# Nanobody design against a MoaD/ThiS family protein

A methionine sits in a loop of this target, a MoaD/ThiS family protein from a Marinimicrobia bacterium, offering a flexible, greasy side chain to the nanobody. All structures and binding changes here are computed, not measured.

Target: MTSSANTRISVNIRLNAQMTDILGTNRLTVNVDESSTVSDVKEEIKKNHPSIEIHLDGTLPVISGTMVNPDQVVEKGQEIAFLSPAAGG

Starting nanobody: QVQLVETGGGLVQAGGSLRLSCAASGNIFSLYNMGWYRQAPGKQRELVAAISTGGTTNYADSVQGRFTISRDNAKNAVYLQMNSLTPEDTAVYFCNAFRIEGDDEDGVLMYWGQGTQVTVSS

Modelled complex:
Amino acid sequence: MTSSANTRISVNIRLNAQMTDILGTNRLTVNVDESSTVSDVKEEIKKNHPSIEIHLDGTLPVISGTMVNPDQVVEKGQEIAFLSPAAGG
Amino acid sequence: QVQLVETGGGLVQAGGSLRLSCAASGNIFSLYNMGWYRQAPGKQRELVAAISTGGTTNYADSVQGRFTISRDNAKNAVYLQMNSLTPEDTAVYFCNAFRIEGDDEDGVLMYWGQGTQVTVSS
């Protein structure tokens, strides 16, 4: 068996204003398995913080200033922001 | 504060090309990350292509090198070149701009255009 060790990685989460108001912090650290996707990270956040589950479902993920799809694989130490799709100006 | 106006949509035959443009009003366009989303009837809005302030791009797998996003900060514009179109590309395409301020994290500025219809006939 060649090495699919379940390495855990940390990713950093920046929360939108609504979720920040609910949780009292604008940042979280989330531990997930290596090769997890943005979608997997969302699910881990919901598991640990059910109070923001419905608010997280409607958000758009951004990594390094670039919008990403939910199936994007995350990397150790990345910051993921979940932005509200607010009505445009 | 920022208005986004999409142009370039229309009816095109499968295999054809279209170029969408999104003009932004206002100053400081270069500080905004830009993108294109689309929404087909009965489906959720999905990311098509994104381009950061530094020019880094990201694409949905479904547009697999057929689409190219670019930006021209001098013209306050972002573009989506769409080649090899198929009927599955039929949707309303929306331009998006957002900015995350580093010093004040209480809010994110995000703007959407009104959308432009793209229809690809078989």
């Amino acid at each position: 068996m060649t090495s699919s060790a379940n390495t855990r990685i940390s990713v950093n989460i920046r929360l939108n204003a609504q979720m920040t108001d609910i949780l009292g912090t604008n940042r979280l650290t989330v531990n997930v398995d290596e090769s997890s996707t943005v979608s997997d990270v969302k699910e881990e956040i919901k598991k640990n913080h059910p109070s923001i589950e419905i608010h997280l479902d409607g958000t758009l993920p951004v990594i390094s200033g670039t919008m990403v799809n939910p199936d994007q694989v995350v990397e150790k130490g990345q910051e993921i922001a979940f932005l509200s799709p607010a009505a445009g100006g | 504060q920022v208005q986004l106006v999409e142009t370039g949509g229309g009816l095109v035959q499968a295999g054809g090309s279209l170029r969408l443009s999104c003009a932004a009003s206002g100053n400081i366009f270069s500080l905004y990350n830009m993108g294109w989303y689309r929404q087909a009837p009965g489906k959720q809005r999905e990311l098509v292509a994104a381009i950061s302030t530094g020019g880094t791009t990201n694409y949905a797998d479904s547009v697999q090198g057929r689409f190219t996003i670019s930006r021209d900060n001098a013209k306050n514009a972002v573009y989506l070149q769409m080649n090899s179109l198929t009927p599955e590309d039929t949707a309303v395409y929306f331009c998006n701009a957002f900015r995350i301020e580093g010093d004040d994290e209480d809010g994110v500025l995000m703007y959407w255009g009104q959308g432009t219809q793209v229809t690809v006939s078989s």

Numbering runs sequentially along each chain, not by an antibody scheme. That methionine is target Met67. Mutations are always in the binder, and each round starts from the baseline, the best design so far.

## Round 1

Gly35 to Phe (CDR1) and Ala50 to Tyr (CDR2) enlarge residues that respectively graze and pack against target Met67. Met110 to Ser (CDR3) removes a side chain lying on target Leu60, Leu83 and Pro85. The trio is predicted to impair binding and is dropped. No reliable pose emerges, but crowding and lost hydrophobic contact are both plausible.

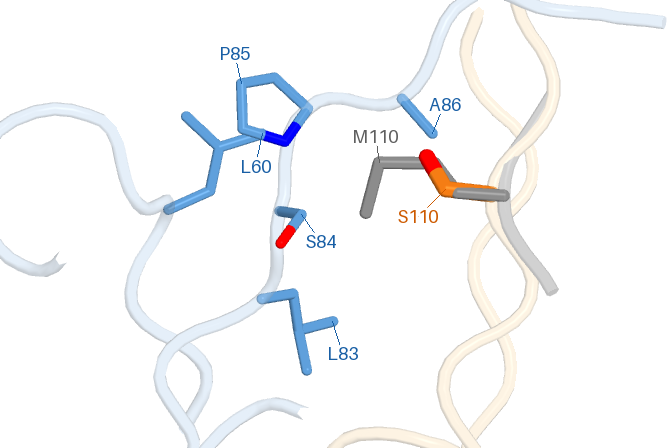
Met110 to Ser, overlaid on the earlier pose near target Leu60, Leu83 and Pro85, with the old side chain gray, the new orange and target residues blue. Only one of the repeated predictions is pictured each time, with dashes for its possible hydrogen bonds; the discussion ignores those that don't recur across predictions.

## Round 2

Asn33 to Tyr changes a CDR1 residue resting on target Gly65, while Gly35 to Lys adds charge beside target Met67. With these, the binder is predicted to bind far less tightly. Its placement is uncertain; this loop may leave little room for long side chains.

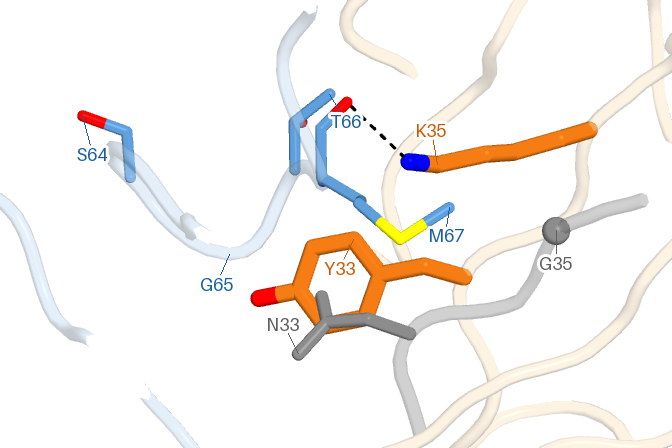
Asn33 to Tyr and Gly35 to Lys near target Gly65 and Met67.

## Round 3

Thr56 to Glu (CDR2) and Asp106 to Asn (CDR3) alter residues that just brush target Thr66 and Ala17, respectively. Swapped into the baseline, they impair predicted binding. The pose is unresolved, and such faint contacts do not explain the loss.

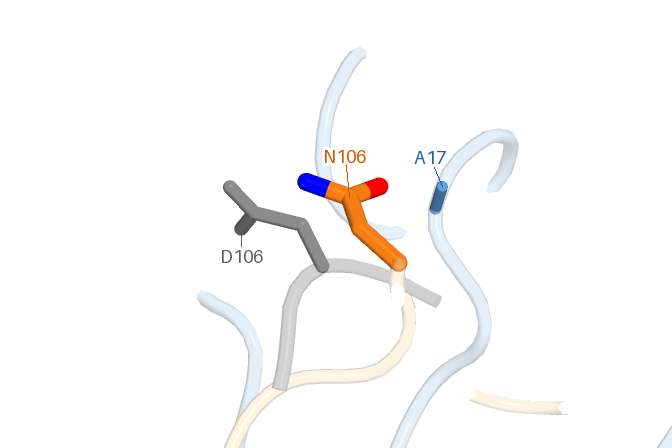
Asp106 to Asn beside target Ala17.

## Round 4

Asn33 to Ser shortens the residue on target Gly65, and Glu101 to Leu changes a CDR3 residue with no steady contact. The pair is worth a look, because it improves predicted binding, and it becomes the baseline.

Ser33 hydrogen bonds to the Gly65 backbone, while Leu101 only grazes target Ala86. Binder Val108 gains backbone hydrogen bonds with target Ser84 and Ala86, though some packing on Met67 is lost. A short hydroxyl probably suits the exposed glycine backbone, but neither mutation is tested alone.

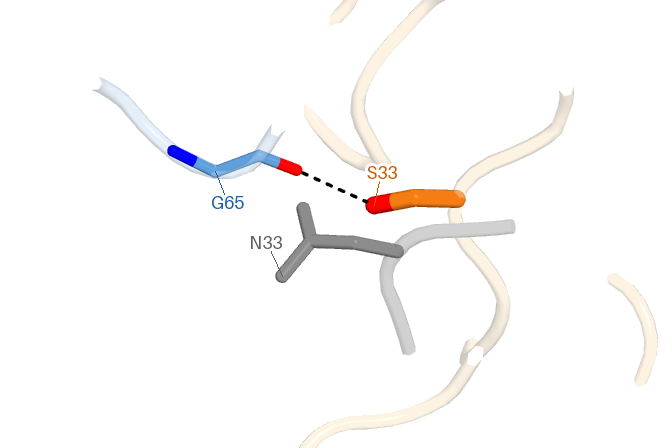
Asn33 to Ser beside target Gly65.

## Round 5

Ser52 to Ala trims a CDR2 residue on target Gly65. Asp106 to Leu replaces a light contact around target Ala17, and Val108 to Asp changes the residue packed against target Leu83 and backbone-bonded to Ser84 and Ala86. With all three, the binder is predicted to bind about as tightly, so the baseline stands.

In a shifted pose, Asp108 forms a salt bridge with target Arg14 but loses those backbone bonds, perhaps an even trade. Ala52 makes only glancing contact, and Leu106 nothing steady.

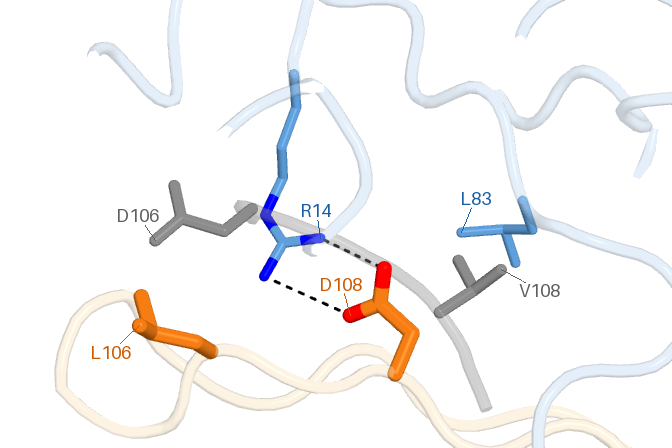
Val108 to Asp and Asp106 to Leu with target Arg14 and Leu83, the old binder overlaid on the new pose.

## Round 6

In CDR3, Phe98 to Gly removes a ring from target Val62, Thr66 and Met67, and Leu109 to Trp enlarges a residue skimming target Ala86 to Gly88. Swapped into the baseline, the pair boosts predicted binding and is kept.

The pose shifts and some hydrogen bonds go, but Trp109 packs against Ala86, binder Tyr37 against Leu60 and Met67, and binder Ala50 against Met67. Gly98 hardly touches the target. Losing the ring may let the framework settle closer, although tryptophan's broad face could matter as much.

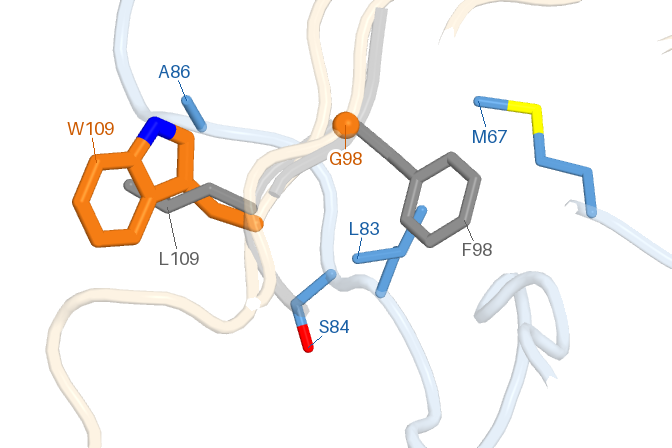
Phe98 to Gly and Leu109 to Trp near target Met67, Leu83 and Ala86, the old binder overlaid on the new pose.

## Round 7

Asp106 to Thr changes a residue now without steady contact, and Gly107 to Asp one that grazes target Arg14. The pair merits a look, because it sharply impairs predicted binding. No dependable pose results; CDR3 may need glycine's flexibility more than another acid near the arginine.

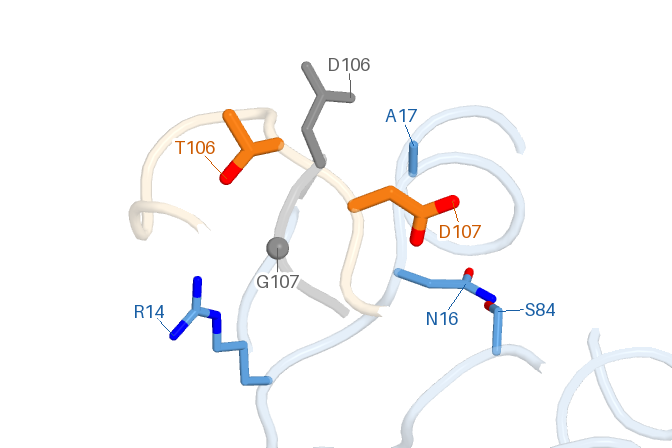
Asp106 to Thr and Gly107 to Asp near target Arg14, Asn16 and Ala17.

## Round 8

Glu105 to Tyr, at a light contact with target Asn26, joins Asp106 to Thr and Gly107 to Asp. With these, the binder is predicted to bind much less tightly. The pose stays uncertain, and tyrosine does not rescue the pair.

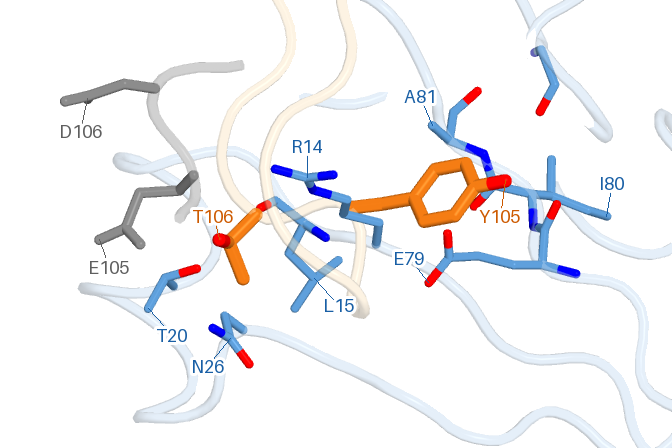
Glu105 to Tyr and Asp106 to Thr, overlaid on the earlier pose near target Arg14, Thr20 and Asn26.

## Round 9

Asp106 to Thr now accompanies Gly102 to Ser, in a CDR3 residue whose backbone hydrogen bonds to target Arg14. Swapped in, they greatly impair predicted binding. There is no trustworthy pose, but that bond may require a backbone shape that favors glycine.

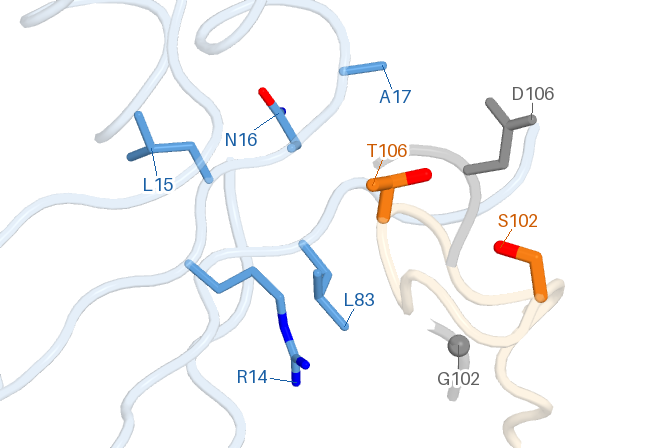
Asp106 to Thr and Gly102 to Ser near target Arg14, Asn16 and Ala17.

## Round 10

Ala50 to Asn puts an amide against target Met67, Gly102 to Asp alters the backbone partner of target Arg14, and Glu105 to Phe adds a ring near target Asn26. The set deserves a look, because predicted binding falls steeply. Without a settled pose, polarity against methionine and the lost glycine are both suspects.

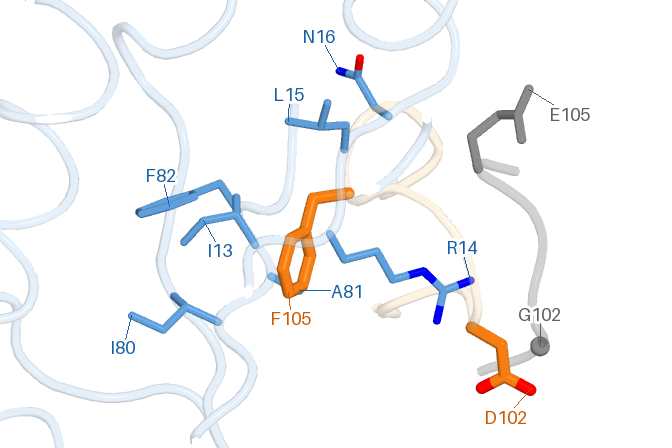
Glu105 to Phe and Gly102 to Asp, overlaid on the earlier pose near target Arg14, Asn16 and Phe82.

## Round 11

Ser52 to Leu and Asn96 to Leu (CDR3) replace small polar residues lying against target Thr66 and Met67, respectively. With both, the binder is expected to bind far less tightly. The model cannot place it reliably; branched leucines may fit this loop poorly despite being hydrophobic.

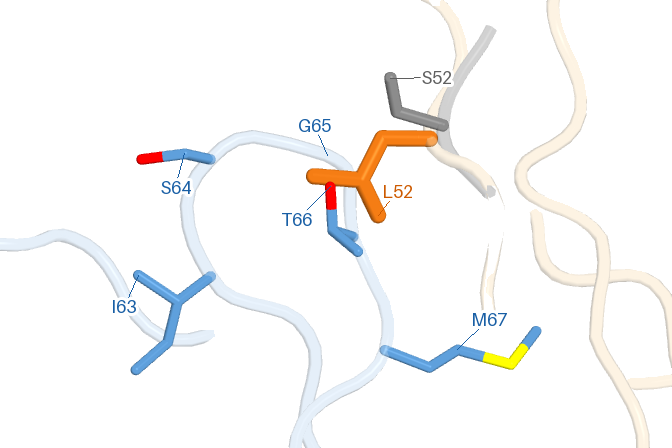
Ser52 to Leu, overlaid on the earlier pose near target Gly65, Thr66 and Met67.

## Round 12

Asn58 to Ser shortens a CDR2 residue hydrogen bonded to the target Met67 backbone. Asp104 to Ser changes one without steady contact, and Gly107 to Asp returns beside target Arg14. Swapped into the baseline, they impair predicted binding.

Ser58 loses the hydrogen bond, probably for lack of reach. Ser104 and Asp107 merely brush Arg14, with no salt bridge to compensate.

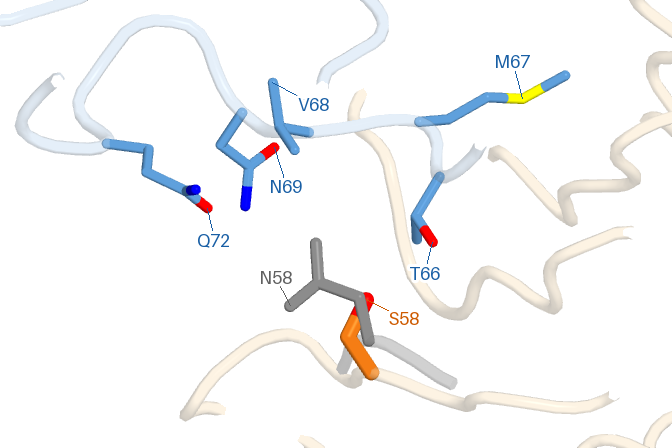
Asn58 to Ser near target Thr66, Met67 and Gln72.

## Round 13

Ser33 to Asp alters the hydrogen bond partner of target Gly65, Asn96 to Asp puts charge against target Met67, and Asp104 to Ser recurs. The combination is worth noting, because it severely impairs predicted binding. No firm pose appears; burying carboxylates against this uncharged loop is likely costly.

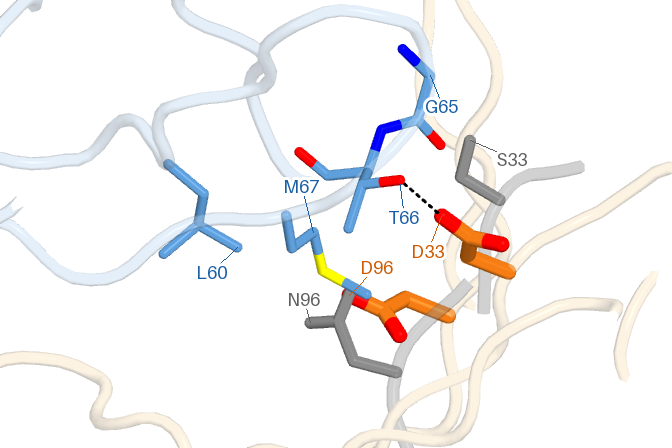
Ser33 to Asp and Asn96 to Asp near target Gly65 and Met67.

## Round 14

Ser33 to Asn restores the original residue at target Gly65. Ile100 to Leu reshapes a side chain on target Val62 and Leu83, and Leu101 to Gln changes one grazing target Arg14. With these, the binder is predicted to bind far less tightly. The pose is unclear, but undoing round 4's serine and leucine may contribute.

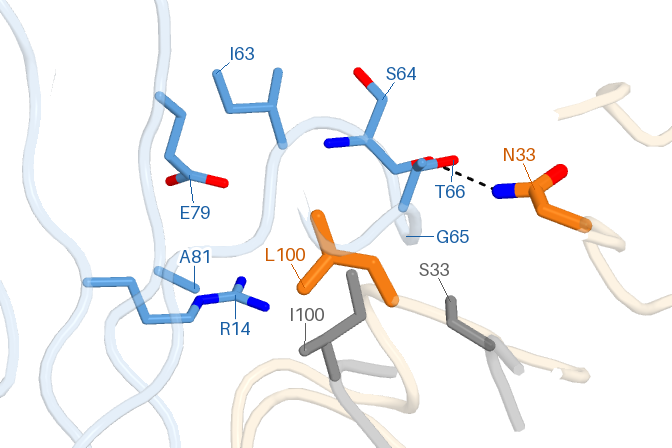
Ile100 to Leu and Ser33 to Asn near target Arg14, Gly65 and Ala81.

## Round 15

Ile28 to Ser (CDR1) and Asp106 to Thr change residues without steady contacts, and Glu105 to Tyr one that brushes target Asn26. Swapped into the baseline, they boost predicted binding and are carried forward.

Tyr105 hydrogen bonds through its backbone to target Arg14. Thr106 makes a backbone hydrogen bond with target Ala17 and packs against Ala17, Thr20 and Asn26, while binder Val108 loses its bond to Ser84. Ser28 still has no steady contact. Round 8 shared the tyrosine and threonine, so Asp107 was probably the obstacle there, though Ser28 could help indirectly here.

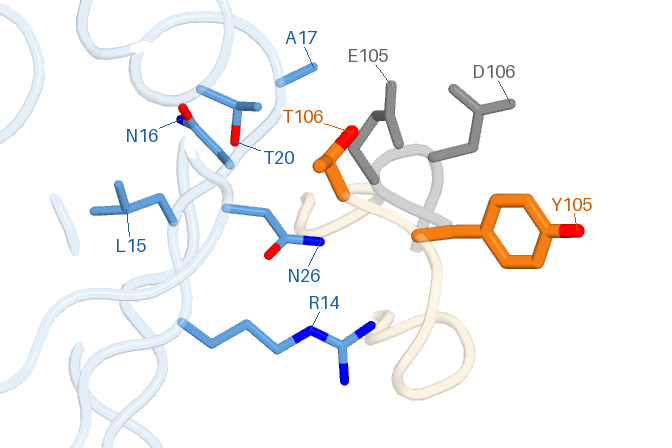
Asp106 to Thr and Glu105 to Tyr near target Arg14, Ala17, Thr20 and Asn26, the old binder overlaid on the new pose.

## Round 16

Gly98 to Val adds bulk at a faint contact with target Met67 and Leu83. Asp103 to Gly removes a salt bridge with target Arg14 from a residue whose backbone also bonds to target Arg27. The pair rewards a look, because it greatly impairs predicted binding.

Val98 packs against Met67, but the pose shifts, and binder Asn96, Thr106 and Val108 lose packing contacts. Gly103 offers Arg14 only a backbone hydrogen bond. Lost charge pairing and renewed bulk could each be responsible.

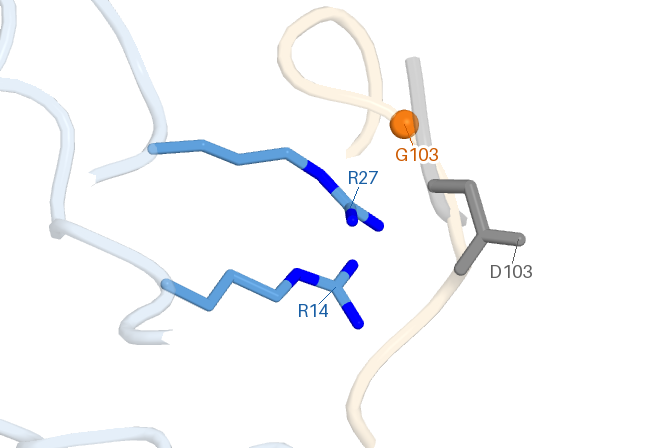
Asp103 to Gly with target Arg14 and Arg27.

## Round 17

Arg99 to Met changes a CDR3 residue skimming target Leu83, and Gly102 to Ala adds a methyl to the backbone partner of target Arg14. With both, the binder is predicted to bind much less tightly, and has no credible pose. Every replacement of Gly102 accompanies a large loss, suggesting glycine matters, though none is tested alone.

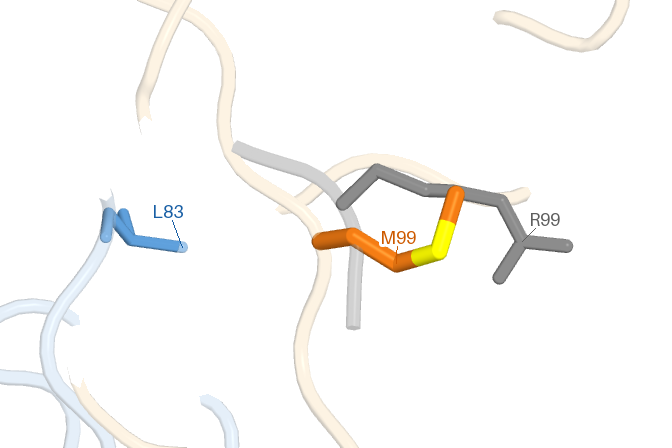
Arg99 to Met, overlaid on the earlier pose beside target Leu83.

## What this target wants

The best design comes from round 15 and carries Ser28, Ser33, Gly98, Leu101, Tyr105, Thr106 and Trp109. Its modelled interface is confident, and its predicted binding is far better than the start's.

Final nanobody: QVQLVETGGGLVQAGGSLRLSCAASGNSFSLYSMGWYRQAPGKQRELVAAISTGGTTNYADSVQGRFTISRDNAKNAVYLQMNSLTPEDTAVYFCNAGRILGDDYTGVWMYWGQGTQVTVSS

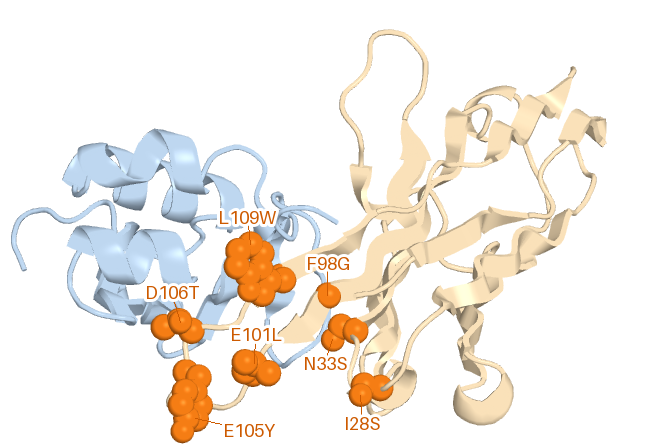
The final complex, target pale blue and binder pale orange, with side chains that differ from the start as orange spheres.

The predictions favor enclosing target Met67 with binder Tyr37, Leu47, Ala50 and Asn96, while Ser33 and Asn58 hydrogen bond to that loop's backbone. They favor hydrophobic Ile100, Val108, Met110 and Trp112 over the target's Leu60, Val62 and Leu83 strand surface, with Trp109 on Ala86. Target Arg14 is best served by binder Asp103 and the backbone of Leu101, Gly102 and Tyr105, with compact Thr106 against the helix at target Ala17 and Thr20.

They disfavor bulk or charge at binder positions 33, 35, 50 and 96, and favor keeping glycine at 98, 102 and 107. Since every round combines mutations, these single-position preferences remain inferences.